Designing a minibinder for ribosomal protein bS6

The starting design is a 94-residue minibinder that lies across the β-sheet of bS6, a small ribosomal subunit protein from Acidobacteriota. All structures and binding effects here come from computation, and none from measurement.

Target sequence: MRIYEELFIAKPDAPDEEVDQFVEQLRTQLTSAGATVDKVDKWGKRRLAYRVGKYREGAYVLLQFSAGPETVKELERRLRVSDLVIKFLTVRIDETMKRLEKRKKEREKRAARRGAAASAAGAPGIPGAPAAPQAEVPAMPGLPKES

Starting design: MKASEAKEMVKEVIRALNKGKEVEASKVSIAMYRAYEKVFQKLYGEPPPVGISDNGNLVPRFDPKYFPKKVSEEEILKAIDDYEDLFEEVEANQ

Folding the sequences together gives this model.
Amino acid sequence: MRIYEELFIAKPDAPDEEVDQFVEQLRTQLTSAGATVDKVDKWGKRRLAYRVGKYREGAYVLLQFSAGPETVKELERRLRVSDLVIKFLTVRIDETMKRLEKRKKEREKRAARRGAAASAAGAPGIPGAPAAPQAEVPAMPGLPKES
Amino acid sequence: MKASEAKEMVKEVIRALNKGKEVEASKVSIAMYRAYEKVFQKLYGEPPPVGISDNGNLVPRFDPKYFPKKVSEEEILKAIDDYEDLFEEVEANQ
């Protein structure tokens, strides 16, 4: 299972109800295939930066979901053949988010070890007492933000 | 891109629009476009025009004919500050 963002542009002359029904069909297709839909975000109509065919505007819809690769291929096939959809984009975001979370957690672990090592060096076996008064350890000193 | 760099890009675009200058289109992430969208919706009442590139990025268009309203520096800074979380998301997604 991977995390994806699917952004598609619907025809501007389609009724809002038709777009909503199509979105619900996509949600059902995804959930029926075992995917989890995390977010549906309708951006609304907006001007296109460049004309696509005869269209100068479109309605943007973003889906965020977790799915296997076969489910994503089937979703893209559905979007490609739909007369409602002008253009679409699929982006996989799970690896980037995981990498950033790991880097953040490693910094937090390194900071915790530095605090624990300082505690151990300053007070071997301090039973239940605060090792350092708050005034002695400013929140900022020796905290490099860089890896 | 860092959040501070993303904020500066938004400021520079709006300052150019205030001078009546079109800003050359560049490819942006979905997160970066959402930051532009929210700031522009607040300042101008509508988002910038946008397209999808073949390489999986969004391409906004910053043309003063769509955004003729002049906005003050104070308004720009407040709008960006109001959407700090979006700029942090831009950095997280880079």

The binder's second helix sets I30, Y33 and R34 against target W43. Along that helix, R34 forms a salt bridge with target D41, while E37 pairs with target R46 and Y33 hydrogen-bonds to it. In the binder's first strand, V50 makes backbone hydrogen bonds with target R47 and A49, and I52 nestles among target I9, K87, F88 and L89. Each mutant is built on, and compared with, the best design so far.

1. I30->M, in the binder's second helix, ranks far worse. The isoleucine rests against target W43 and L89, whereas the methionine mutant has no reliable predicted placement on the target. A compact, branched side chain probably fits this hydrophobic patch better than a long, flexible one.

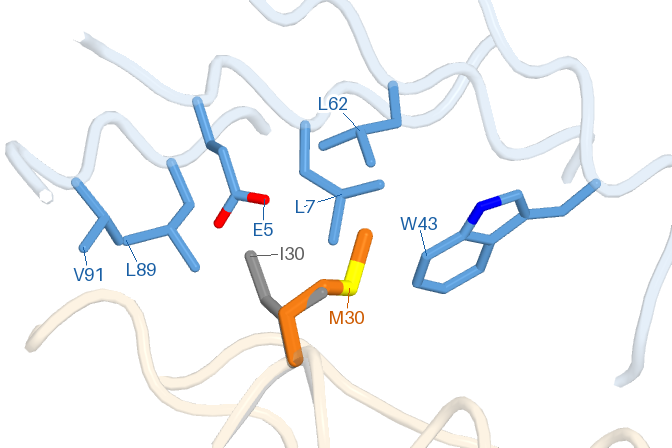
I30->M laid onto the earlier design's pose near target W43 and L89, with the old side chain gray, the new one orange and target residues blue. Each close-up shows one of several predicted models, with close polar atoms joined by dashes; the discussion ignores those that don't recur across predictions.

2. P49->A, in the first strand, comes out ahead in the prediction and is carried forward. Both residues touch target R47, so the differences lie nearby. Binder I52 and S53 gain backbone hydrogen bonds to target Y50, and binder R61 gains a bond to the backbone of target A49. Meanwhile, I52 loses its bond to target K87, and binder L58 leaves target W43. Removing proline's rigid ring may let the strand settle more comfortably along the target loop.

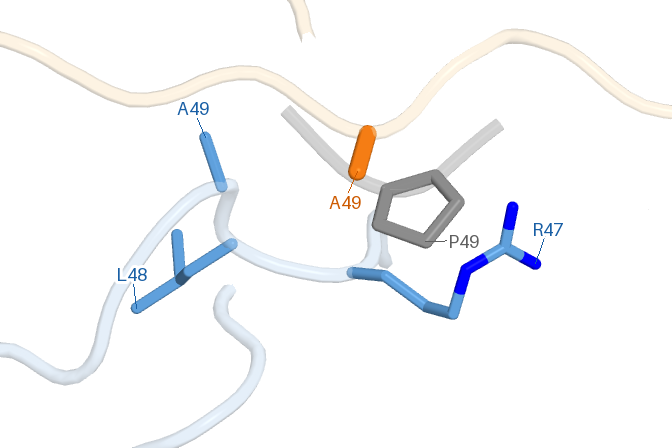
P49->A beside target R47, L48 and A49.

3. P47->M, in the loop before that strand, is a much poorer predicted binder. Methionine keeps proline's contact with target R46 and adds a backbone hydrogen bond to target R47, but the binder shifts on the target. Here the proline's stiffness may hold the loop in a useful shape.

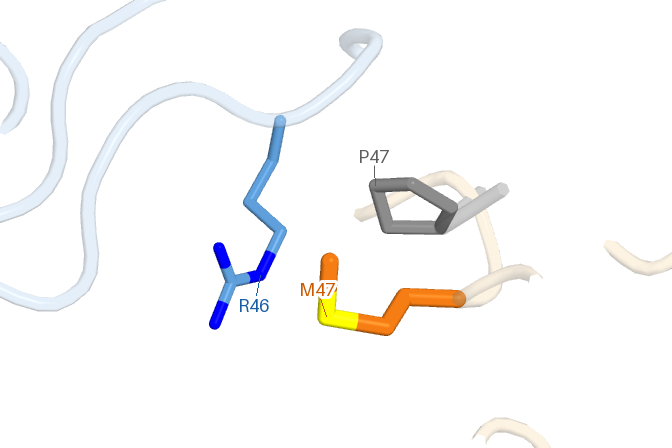
P47->M next to target R46.

4. Y33->D, in the second helix, falls far behind in the prediction. Tyrosine lies against target W43, and with aspartate no convincing complex emerges. A short, charged side chain is probably a poor substitute for a ring covering tryptophan, even with target R46 nearby.

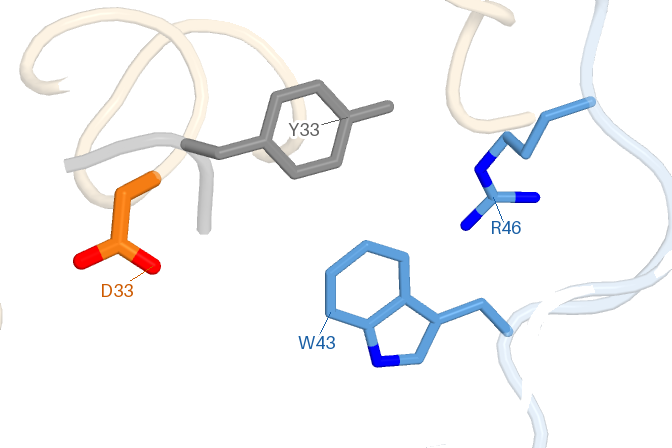
Y33->D laid onto the earlier design's pose, with target W43 and R46.

5. Y33->W ranks far worse. The new ring still meets target W43, and binder E88 gains a salt bridge with target R103, but binder I30 loses touch with W43. The bulkier ring may disturb how the helix sits, which suggests that being aromatic is not enough.

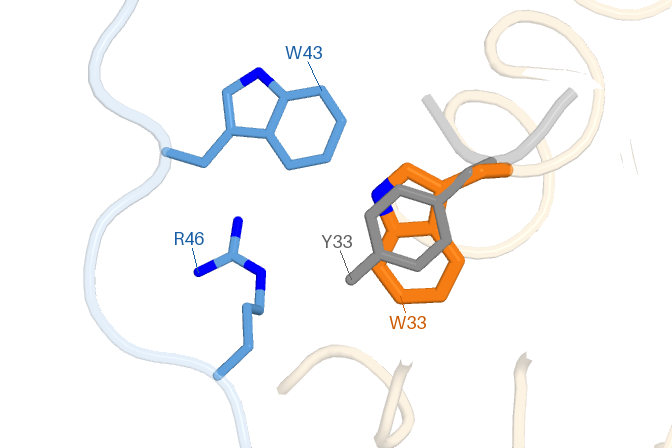
Y33->W beside target W43 and R46.

6. A92->Y, in the third helix, ranks about level, so alanine stays. Alanine touches target L100 and makes a backbone hydrogen bond to target R99. Tyrosine instead leans on R99, and the binder's placement changes. The larger side chain seems to trade one arrangement for another of similar worth.

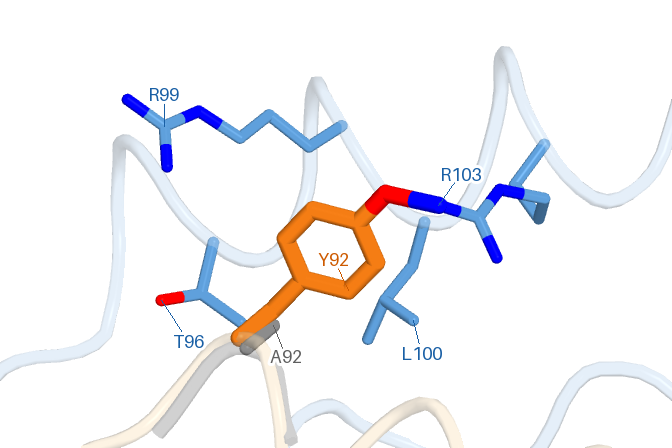
A92->Y near target T96, R99, L100 and R103, with the old binder laid onto the new pose.

7. With E37->N, in the second helix, the mutant comes out far behind in the prediction. The salt bridge to target R46 becomes a hydrogen bond from a neutral amide, and the binder moves. The likely lesson is that this arginine needs a negatively charged partner.

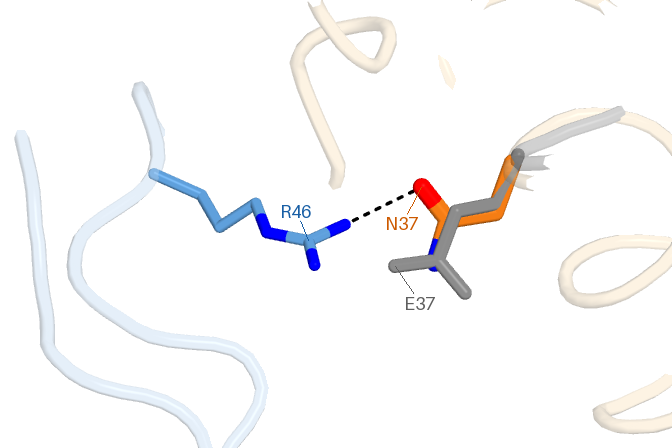
E37->N at target R46, with the old binder laid onto the new pose.

8. V50->M, in the first strand, is a poorer predicted binder. The backbone bonds to target R47, A49 and Y60 survive, as does the side chain's contact with Y60. Methionine also reaches target W43, but binder L58 comes away from target L7. The longer chain may crowd a space that valine already fills well.

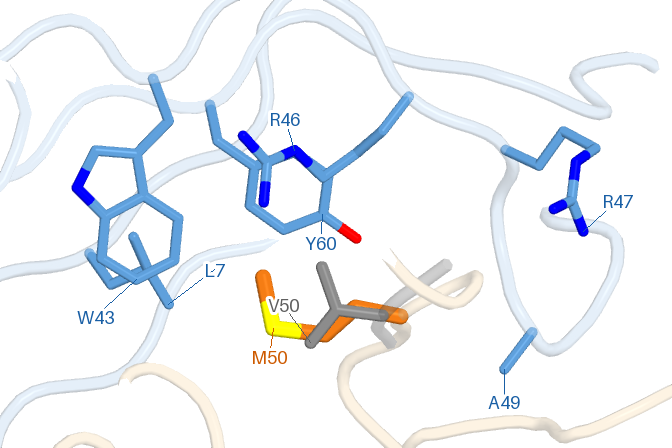
V50->M among target L7, W43, R46, R47, A49 and Y60.

9. I52->V, further along the strand, ranks worse. Isoleucine sits snugly against target I9, K87, F88 and L89, which valine only grazes. The backbone hydrogen bonds from binder positions 52 and 53 to target Y50 also disappear. Being one carbon shorter, valine appears to underfill this largely hydrophobic pocket.

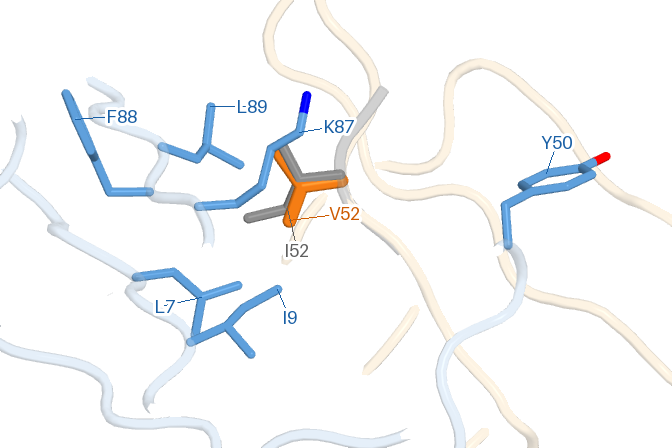
I52->V with target I9, Y50, K87, F88 and L89.

10. R61->V, in the second strand, comes out behind in the prediction. Valine still touches target A49, but its side chain cannot hydrogen-bond to that residue's backbone as arginine does. Binder I52 regains its bond to target K87 and binder L58 returns to target W43, yet these apparently do not make up for losing arginine's long, polar reach.

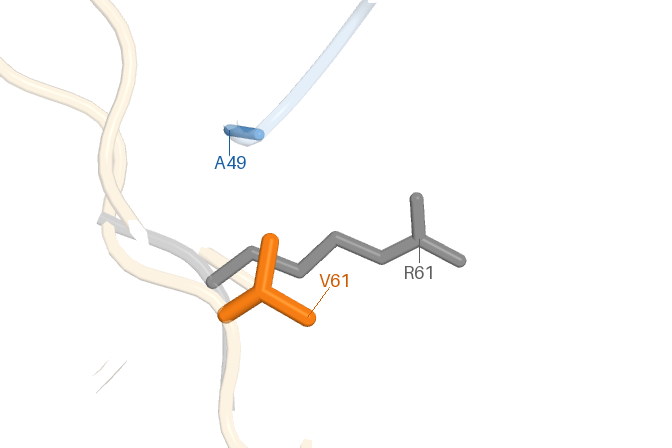
R61->V next to target A49.

11. Y33->F, back in the second helix, is a far poorer predicted binder. Where tyrosine rests on target W43, phenylalanine leaves the complex without a dependable model, although only a hydroxyl is removed. That hydroxyl may matter for reaching target R46. However, the starting design's hydrogen bond there is not evident in the best design so far, so this explanation is tentative.

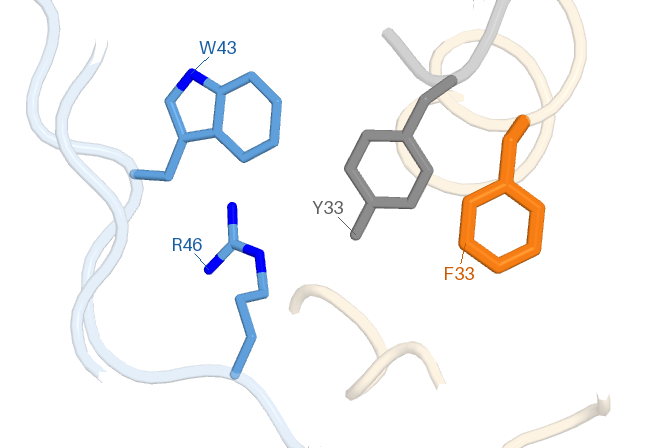
Y33->F laid onto the earlier design's pose beside target W43 and R46.

12. E88->M, in the third helix, leaves the ranking essentially unchanged and is not kept. Glutamate forms a salt bridge with target R107, while methionine just brushes target L100 and R103. Binder I52 also recovers its bond to target K87. The salt bridge seems dispensable, perhaps because exposed charges are already well satisfied by water.

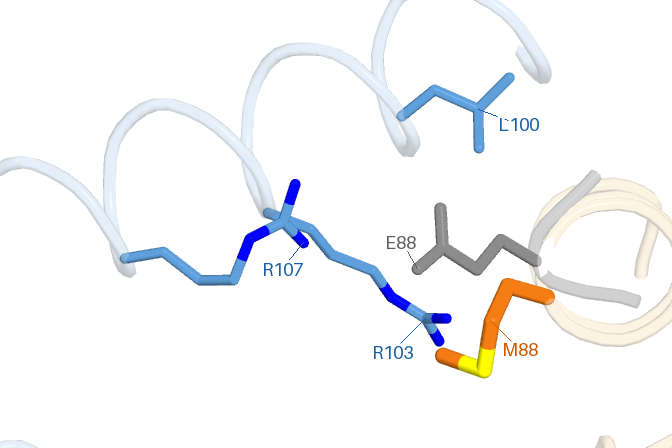
E88->M near target L100, R103 and R107.

13. Y33->H ranks far worse. Histidine keeps the contact with target W43, so the contacts alone do not explain the drop. Taken with aspartate, tryptophan and phenylalanine, it suggests that this helix position needs tyrosine's particular combination of ring size and polar tip.

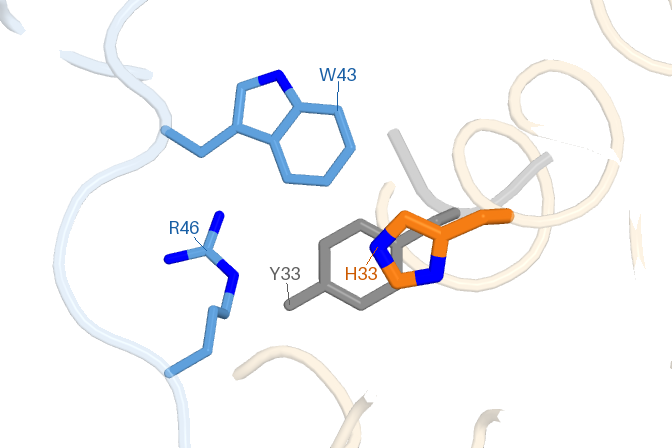
Y33->H with target W43 and R46.

14. E84->T, in the third helix, ends up far behind in the prediction. The glutamate has no consistent contact with the target, yet the mutant cannot be placed with any certainty. No lost contact accounts for this. One guess is that β-branched threonine, which suits helices poorly, unsettles the binder's own fold.

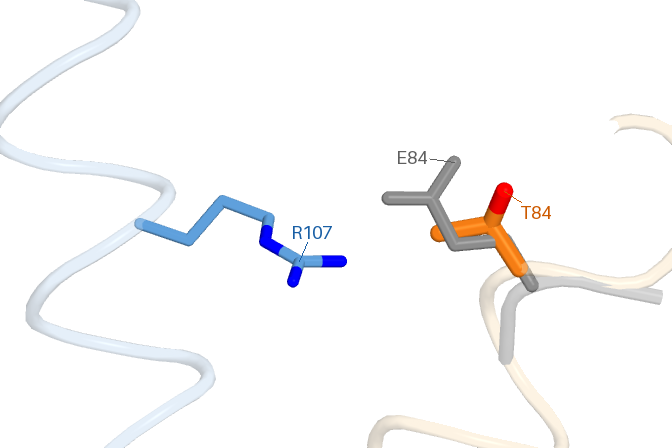
E84->T laid onto the earlier design's pose, with target R107.

15. E37->D, in the second helix, ranks better and joins P49->A in the best design so far. Aspartate preserves the salt bridge to target R46, and binder I52 regains its backbone bond to target K87. The shorter side chain may hold the pair in a more favorable geometry. Since similarly sized asparagine fares so badly, the charge looks essential.

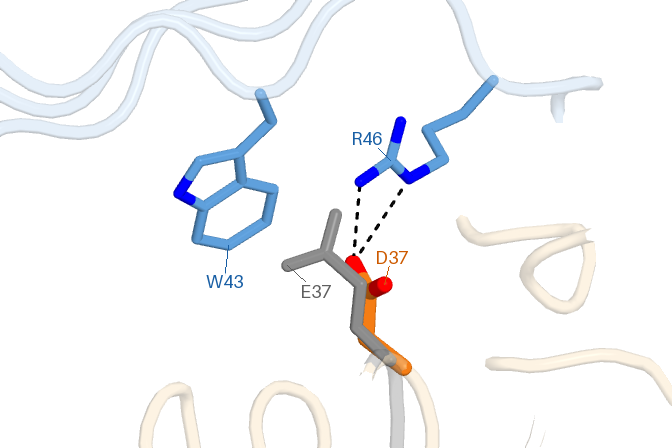
E37->D beside target W43 and R46.

16. A31->R, also in the second helix, is a better predicted binder and is kept. Alanine has no lasting target contact, but arginine reaches out to form a salt bridge with target E5 and lie against target T96. Binder R34 gives up its own bridge to E5 and trades one like-charged neighbor, target K39, for another, target R46. Position 31 may simply be better placed to serve E5, with added contact along the way.

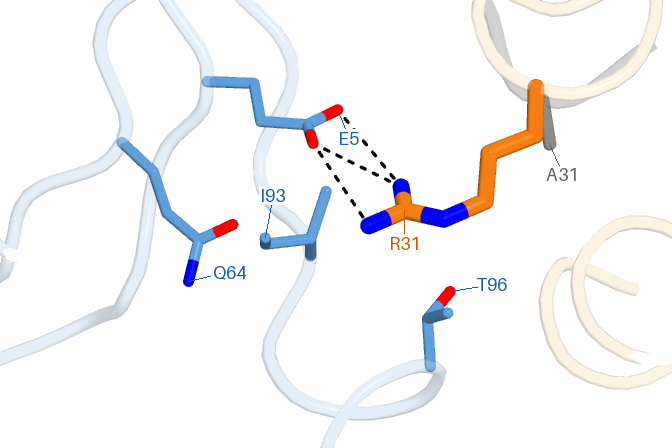
A31->R among target E5, Q64, I93 and T96.

The best design overall combines P49->A, E37->D and A31->R. It ranks far better than the start, and its interface is predicted with confidence.

Final design: MKASEAKEMVKEVIRALNKGKEVEASKVSIRMYRAYDKVFQKLYGEPPAVGISDNGNLVPRFDPKYFPKKVSEEEILKAIDDYEDLFEEVEANQ

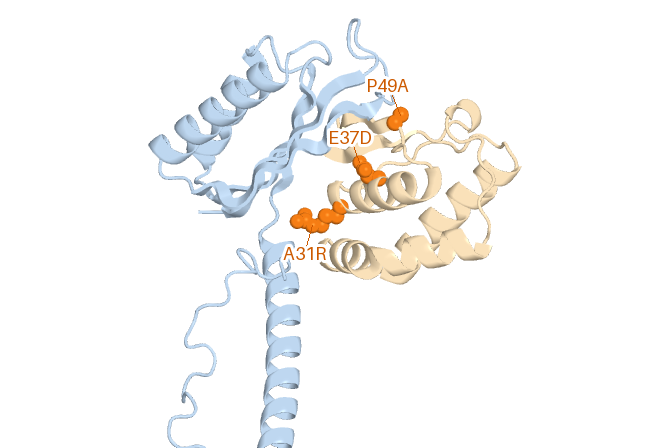
The whole final complex, with the target pale blue, the binder pale orange and the side chains that differ from the start as orange spheres.

For this target, the predictions favor closely fitted side chains over the hydrophobic face of the sheet. That means binder I30 against target L7, W43 and L89, binder Y33 against target W43 with a hydrogen bond to R46, and binder I52 in the pocket of target I9, K87, F88 and L89. Along the target loop from R47 to Y50, they favor backbone pairing through a compact binder V50, with proline at binder position 47, alanine at 49 and arginine at 61.

Around that core, the predictions favor complementary charges: an acid at binder position 37 for target R46, preferably aspartate, and arginine at 31 for target E5. Binder positions 88 and 92, facing the target's helix, tolerate the changes tried but gain nothing from them.

The edits to avoid, by these predictions, are methionine at binder positions 30, 47 or 50, valine at 52 or 61, a neutral amide at 37, and any of the tested replacements for Y33. Binder E84 is also best kept over threonine, even though it makes no steady contact with the target.